# Nanobody design against a Bacillales acyl-CoA hydrolase

Target, acyl-CoA hydrolase (possibly a single domain): MRTIQAHLILPPDTNHHGTIFGGKVLAYIDEVAAITSMKYSGGNTVTVSIDSVDFLSPARVGDILELEGTVVYTGKTSLTVFVRVTAFQVETGESTLTTESFVTMVAVDEGGKPREVPQIVIETEEQRLLYEQVKLRRELKGK

Starting nanobody, numbered sequentially along the chain: EVQLVESGGGVVQPGGSLRLSCVASRIEWDIVVHAWYRQTPGNQRDWLATIITVGIPFYADSVKGRFTVSRDNAKNTVYLQMNSLRPEDTALYYCRDVYYDYWGQGTLVTVSS

This is the structural model for those sequences.
């Protein structure tokens, strides 16, 4: 399951240098991850963590911020959404990677009971690499 | 491997109270979404309560009003306060780290006169 959102960066979204607020990008990342996980699992999800948000390049007023969320790992009642954020510069036609993030979600029903999620089926090499990356992170963190 | 350790089980009369505790075997291990379950012989584990990071609790209808789940962040410990216990609450009680799907070995609660 893939979710794509795009946002025109407007002056209220930016600091006095015309760069989008980092907190605004985080809010977009959380929203895309929630939508992606809800559509994939068919119900409510709760955000556990948003990992590795390093802003690799600035996104500025007038750019189009594009966010793509993809489910890349599933546990029994949890899942990880990989969110890729790019800034498209309208005048140059160039896109630059702003950040990538792994967002950990837990699936719950309306009463707050943990619920099982469909297990990801790995069909491509890219899916396998991302799955193994998440698995390794989980093993190393011990969380 | 991280193990969850339940404690506080025991024998109590009907109407009595017990408080169960759940800690990780490693002191630095944080349980972000925690749940309590119980199991009687020959049955699947029954969900009782969930508590998420910000302390918001959820309960199964069968225990709502009698059981309270809480978290002491300073001790990284999750509790299940069980009041007004009934013979049908007799079971092996488990805590679970919902994200990692780690389970404890369980603590036995027996409610009998």
């Amino acid at each position: 399951m893939r979710t794509i959102q795009a946002h025109l960066i407007l002056p209220p979204d930016t600091n006095h240098h015309g760069t989008i607020f980092g907190g605004k990008v985080l809010a977009y990342i959380d929203e895309v991850a929630a939508i992606t996980s809800m559509k994939y699992s068919g119900g409510n999800t709760v955000t556990v963590s948003i990992d590795s948000v390093d802003f690799l390049s600035p996104a500025r007023v007038g750019d189009i911020l594009e966010l793509e969320g993809t489910v890349v790992y599933t546990g029994k009642t949890s899942l990880t959404v990989f969110v890729r954020v790019t800034a498209f510069q309208v005048e140059t036609g160039e896109s630059t990677l702003t950040t990538e993030s792994f967002v950990t979600m837990v699936a719950v029903d309306e009463g707050g009971k943990p619920r099982e999620v469909p297990q990801i089926v790995i069909e491509t090499e890219e899916q396998r690499l991302l799955y193994e990356q998440v698995k390794l992170r989980r093993e190393l963190k011990g969380k | 491997e991280v193990q969850l350790v339940e404690s506080g089980g025991g024998v109590v009369q009907p109407g009595g109270s017990l408080r169960l505790s759940c800690v990780a075997s490693r002191i630095e291990w944080d349980i972000v979404v925690h749940a309590w379950y119980r199991q009687t012989p020959g049955n699947q584990r029954d969900w009782l309560a969930t508590i998420i990071t910000v302390g918001i609790p959820f309960y199964a209808d069968s225990v709502k009003g009698r059981f309270t789940v809480s978290r002491d962040n300073a001790k990284n410990t999750v509790y299940l306060q069980m009041n007004s216990l009934r013979p049908e609450d007799t079971a092996l009680y488990y805590c679970r780290d919902v994200y990692y799907d780690y389970w404890g070995q369980g603590t036995l609660v027996t409610v009998s006169s």

All structures and outcomes here were computed predictions, with no experimental check.

## Step 1

So here's the deal with V33L+Y59Q+Y99K+Y100F: predicted binding was far worse, with no reliable pose. The binder's Y99 and Y100 had both rested against target R138, so a lysine there may have been repelled, though no swap was isolated. The starting design remained the parent sequence, the best so far.

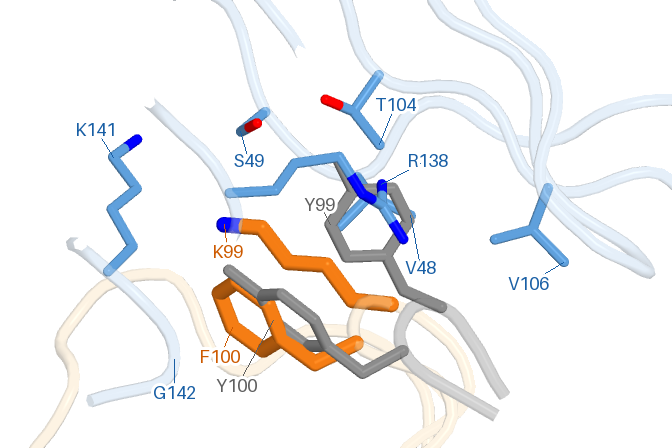
Y99K+Y100F near target T104, R138 and G142, with old side chains gray, new ones orange and target residues blue. The close-ups each come from a single predicted structure, whose polar contacts are dashed; the text counts only contacts that most of the models share.

## Step 2

The predicted verdict on F58Y was essentially unchanged binding. Either ring at this CDR2 position lay against target G111 and G112, so the added hydroxyl apparently contributed little. The parent sequence was kept.

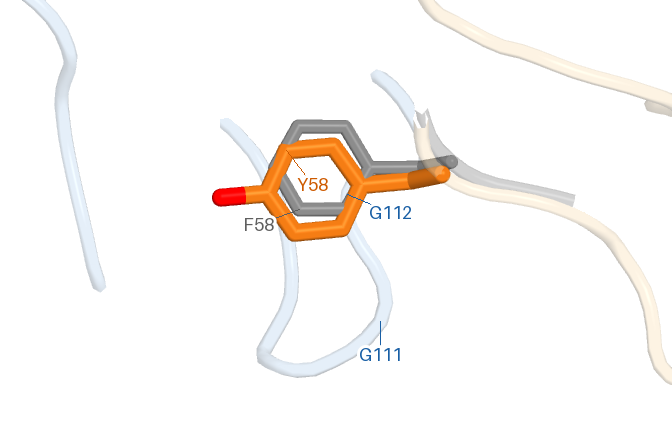
F58Y beside target G111 and G112.

## Step 3

With A35E, the binder's modelled hold loosened drastically, and the swap was dropped. The CDR1 alanine had only grazed target P114, while the variant could not be placed confidently. A larger, charged side chain probably fitted poorly beside that nonpolar ring.

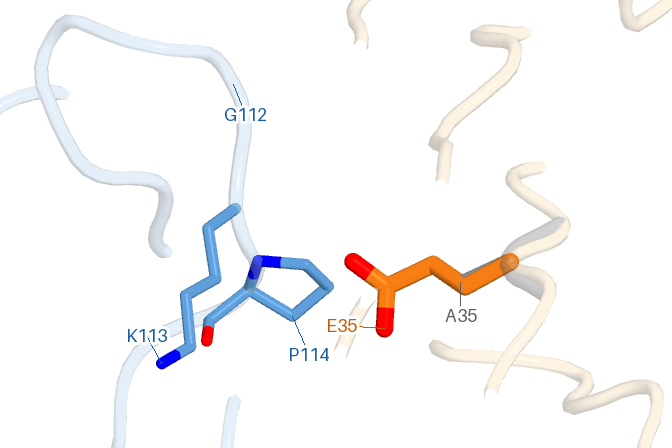
A35E overlaid on the earlier pose, near target K113 and P114.

## Step 4

The Y100D+D101T form was predicted to grip far less tightly and was discarded. In CDR3, Y100 had packed against target R138 and G142, and D101 against target K76. Losing the ring, the negative charge near that lysine, or both might explain why no dependable pose emerged.

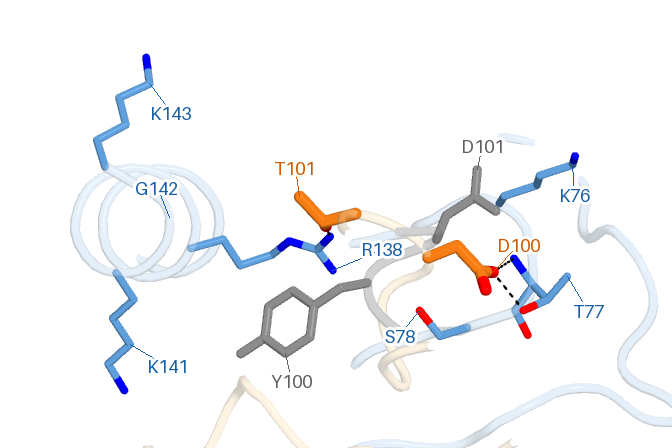
Y100D+D101T near target K76, R138 and G142.

## Step 5

It seemed that V33F+A35L left predicted affinity far lower, so the parent sequence stood. These small CDR1 residues had faced target V106 and P114, respectively. Enlarging both may have crowded the interface, although the pose was too uncertain to show this.

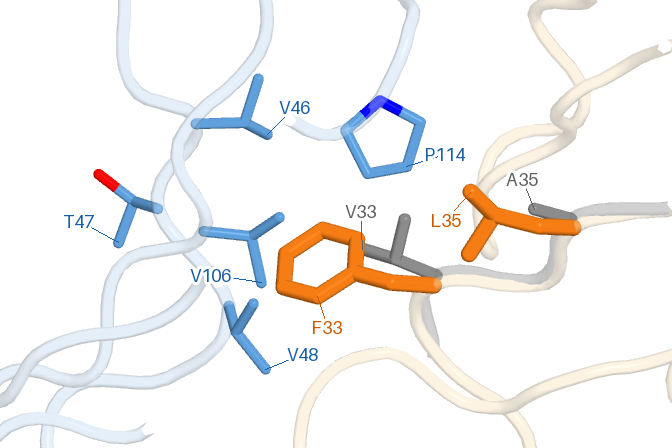
V33F+A35L overlaid on the earlier pose, near target V106 and P114.

## Step 6

The T50S+F58L variant was predicted to bind far worse and was set aside. In CDR2, T50 had hydrogen-bonded to the backbone of target G112, while F58 covered target G111 and G112. No convincing pose remained, perhaps because leucine lacked the flat face that suits exposed glycine backbone, though T50S may also have contributed.

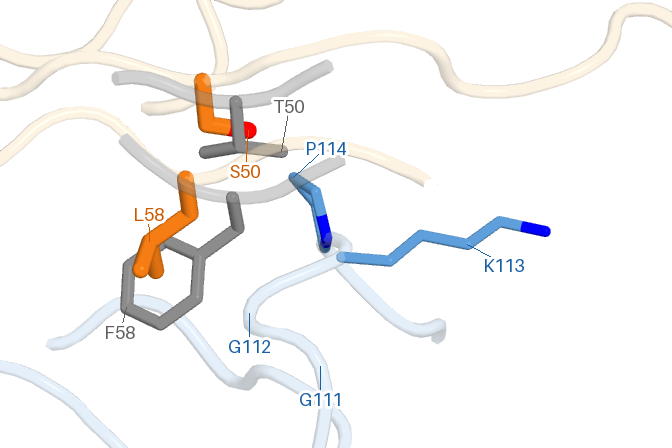
T50S+F58L by target G111, G112 and K113.

## Step 7

The computed verdict on Y59F was roughly unchanged binding, and the parent sequence stayed. Both CDR2 rings merely brushed target G111, suggesting that the hydroxyl mattered little at this edge of the interface.

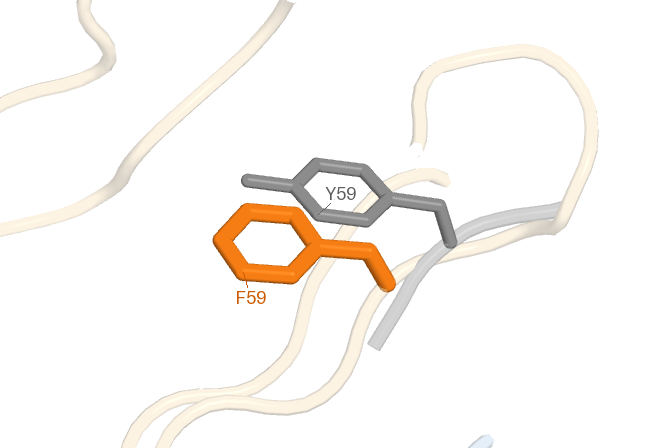
Y59F, with no target residue close enough to draw.

## Step 8

With Y100S, the predicted hold loosened sharply, and the swap was rejected. Serine could hardly replace the CDR3 tyrosine's packing against target R138 and G142, and the model found no trustworthy pose. This single swap suggested that the position needed a large side chain, probably a ring.

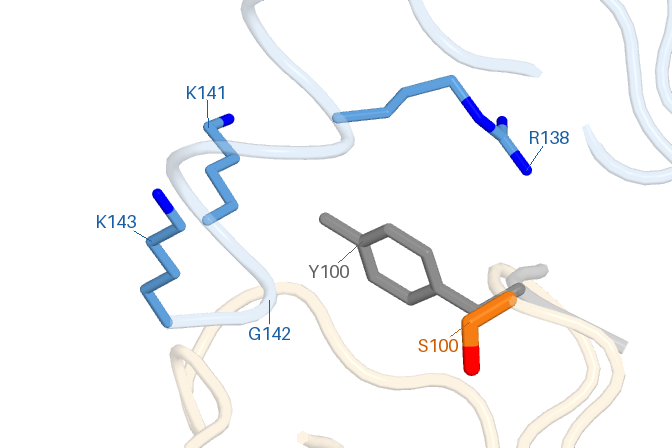
Y100S near target R138, K141 and G142.

## Step 9

The W29F+V98L form gripped far more tightly in the prediction and became the parent sequence. In CDR1, F29 still touched target G142. In CDR3, L98 retained valine's packing on target V106 and P114 and its backbone hydrogen bond to target T77.

The binder's V33 and Y99 gained contact with target V48, and its I52 with target V46, although R96 and Y99 lost hydrogen bonds to target T77 and R138, respectively. Closer nonpolar packing may have outweighed those losses, but neither swap could be credited alone.

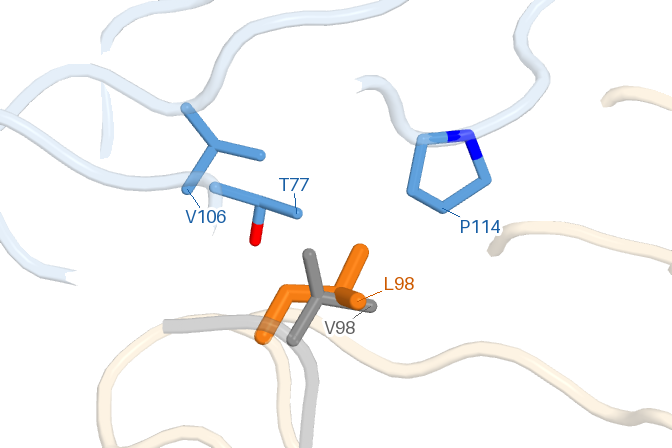
V98L against target T77, V106 and P114.

## Step 10

Y99V appeared to leave predicted affinity higher and was carried forward. Valine gave up tyrosine's packing on target T104 and R138, but kept contact with target V48 and the backbone hydrogen bonds to target S78 and R138. The binder's T53 also gained a hydrogen bond to the backbone of target T47. A compact CDR3 side chain perhaps let the binder settle better against that strand.

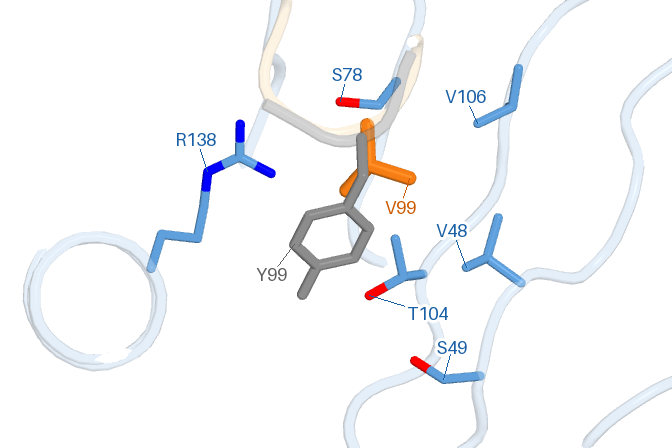
Y99V among target V48, S78, T104 and R138.

## Step 11

The L98S variant bound worse in the model and was not kept. Serine touched the same target residues, T77, V106 and P114, but offered less nonpolar surface. Despite new contacts elsewhere, the binder's I52 and T53 lost theirs with target V46 and T47, hinting at a less favorable seating.

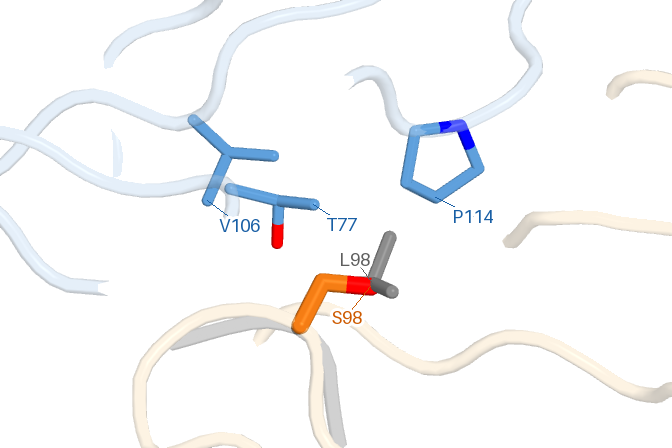
L98S beside target T77, V106 and P114.

## Step 12

The predicted verdict on E28D+I31D+H34W+F58Y was improved binding, making this the parent sequence. In CDR1, D31 made a new contact with target S49, D28 only skimmed target K141, and W34, like the histidine, had no lasting target contact. Y58 still covered target G111 and G112.

The binder's T53 gained packing on target V48, while V32 lost it and R26 let go of target K143. Since F58Y alone had been neutral, the CDR1 swaps were the likelier contributors, though none was isolated.

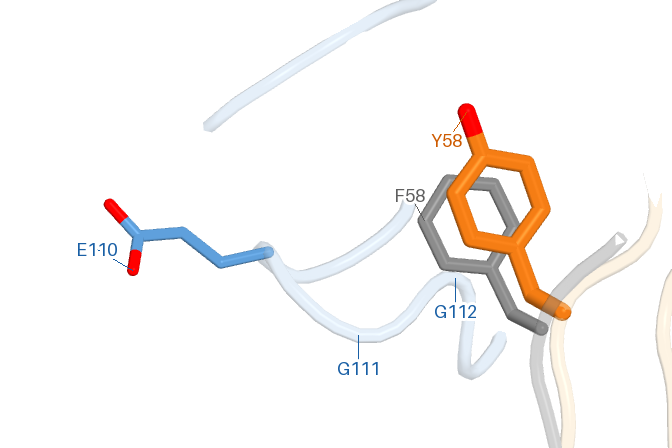
F58Y beside target E110, G111 and G112.

## Step 13

With V99T+Y100F, the computed hold was about the same, so the parent sequence remained. The more polar T99 kept its backbone hydrogen bonds but lost packing on target V48. F100 packed on target K141 as well as R138, and the binder's D31 formed a salt bridge with that lysine. Gains and losses may have cancelled, and tyrosine's hydroxyl looked dispensable.

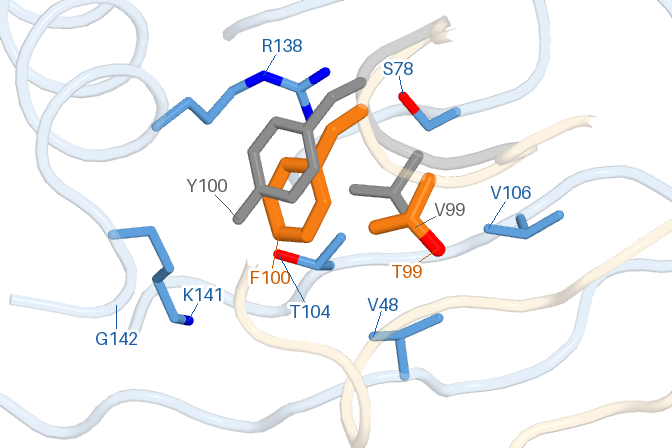
V99T+Y100F near target V48, R138 and K141.

## Step 14

The G55D+V99I form was expected to grip less tightly and was dropped. Position 55 in CDR2 made no stable target contact either way. I99 added packing on target T104 and V106, while the binder's T53 lost target V48. Extra bulk at 99 or lost glycine flexibility could have been responsible, but the contacts did not settle it.

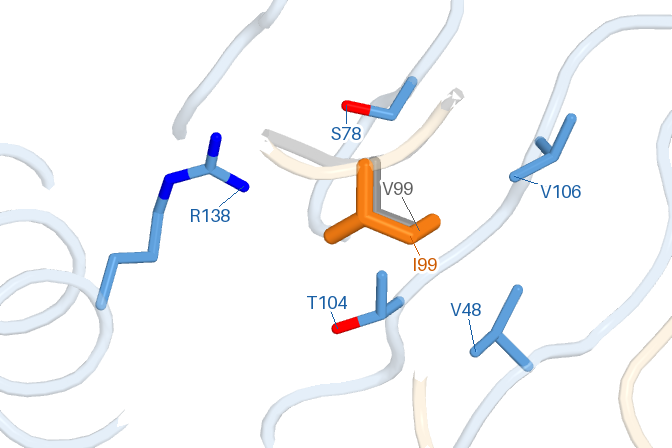
V99I among target V48, T104 and V106.

## Step 15

V32A+I52F+L98P+Y102N seemed to leave modelled affinity lower, and the parent sequence was retained. F52 gained packing on target V46 and V108, while A32 and N102 had no persistent target contact. P98 kept target P114 but lost target V106, as did the binder's V33. Uncovering that valine was a plausible cost, though the swaps were not separated.

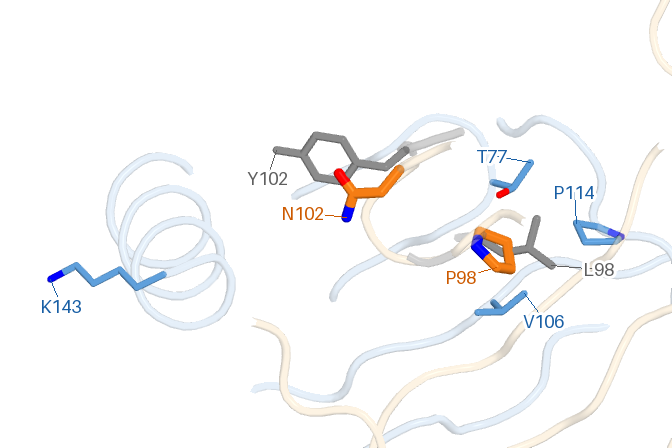
L98P+Y102N near target T77, V106, P114 and K143.

## Step 16

For I27L+D101R, the prediction was far worse binding, and both swaps were discarded. I27 in CDR1 had scarcely reached target K141, whereas D101 had packed on target K76 and hydrogen-bonded to its backbone. Placing a positive charge beside that lysine was the likelier reason no credible pose was found.

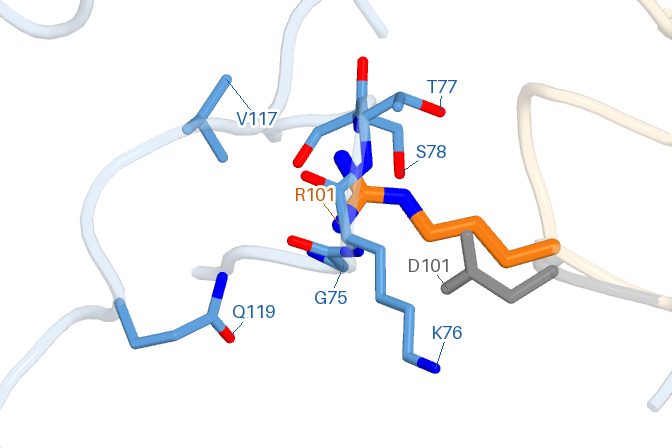
D101R overlaid on the earlier pose, near target K76 and T77.

## Step 17

The modelled verdict on T50H+I52Q was reduced binding, leaving the parent sequence in place. H50 kept the hydrogen bond to the backbone of target G112 and added packing there, and Q52 packed on target V46. However, the binder's V33 lost target V106 and its Y58 lost target G111, so the longer, polar CDR2 side chains may have displaced useful neighbors.

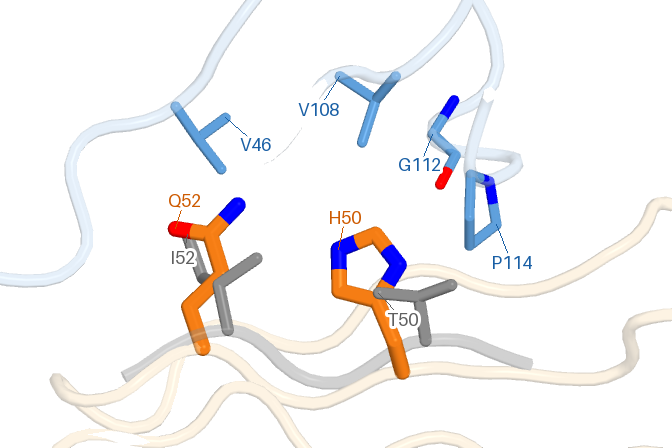
T50H+I52Q near target V46, V108 and G112.

## Step 18

With L98F, the predicted hold loosened greatly, and the swap was rejected. Phenylalanine kept the backbone hydrogen bond and packed on target T77 and P114, but no longer on target V106. Its rigid ring probably could not fit where leucine had.

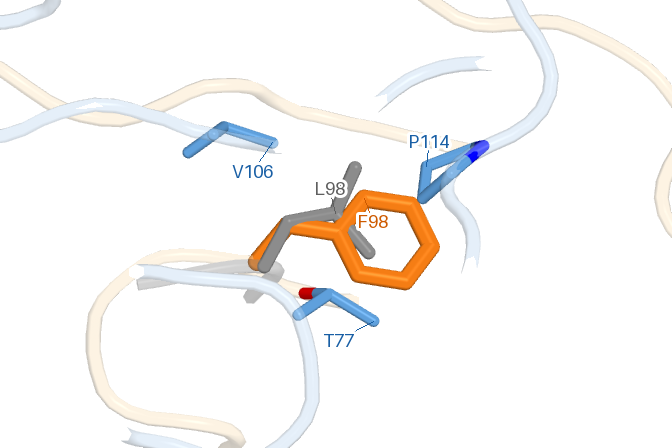
L98F against target T77, V106 and P114.

## What the predictions favored

The best design came from step 12 and carried E28D+W29F+I31D+H34W+F58Y+V98L+Y99V. It had a confidently modelled interface and was predicted to bind far better than the starting nanobody.

Final sequence: EVQLVESGGGVVQPGGSLRLSCVASRIDFDDVVWAWYRQTPGNQRDWLATIITVGIPYYADSVKGRFTVSRDNAKNTVYLQMNSLRPEDTALYYCRDLVYDYWGQGTLVTVSS

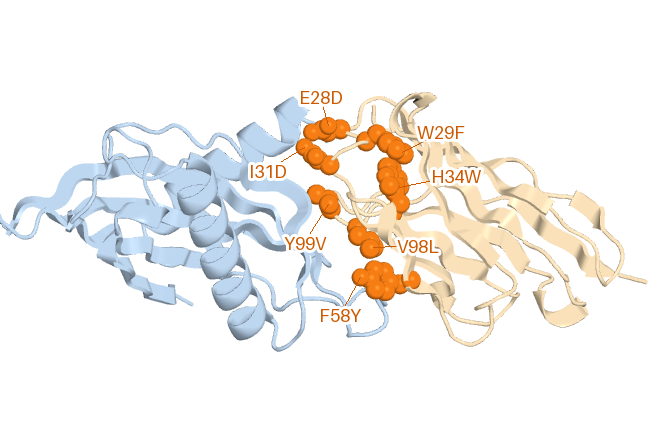
The final complex, with the target pale blue, the binder pale orange and side chains that differ from the start as orange spheres.

The predictions favored a binder centered on CDR3 positions 98 to 101. These called for leucine at 98 against target V106 and P114, a compact residue such as valine at 99 by target V48, an aromatic ring at 100 against target R138, and aspartate at 101 beside target K76. Backbone hydrogen bonds from 98 and 99 reached target T77, S78 and R138.

Around this core, the favored design placed V33 on target V106, D31 on target S49 and T53 on target V48. Framework W47, hydrogen-bonding T50 and an aromatic residue at 58 held the target loop from G111 to P114.

The clearest swaps to avoid were serine or phenylalanine at 98, serine at 100 and glutamate at 35. Combined swaps also argued, less firmly, against positive charge at 99 or 101, extra bulk at 33 and 35, and losing the ring at 58.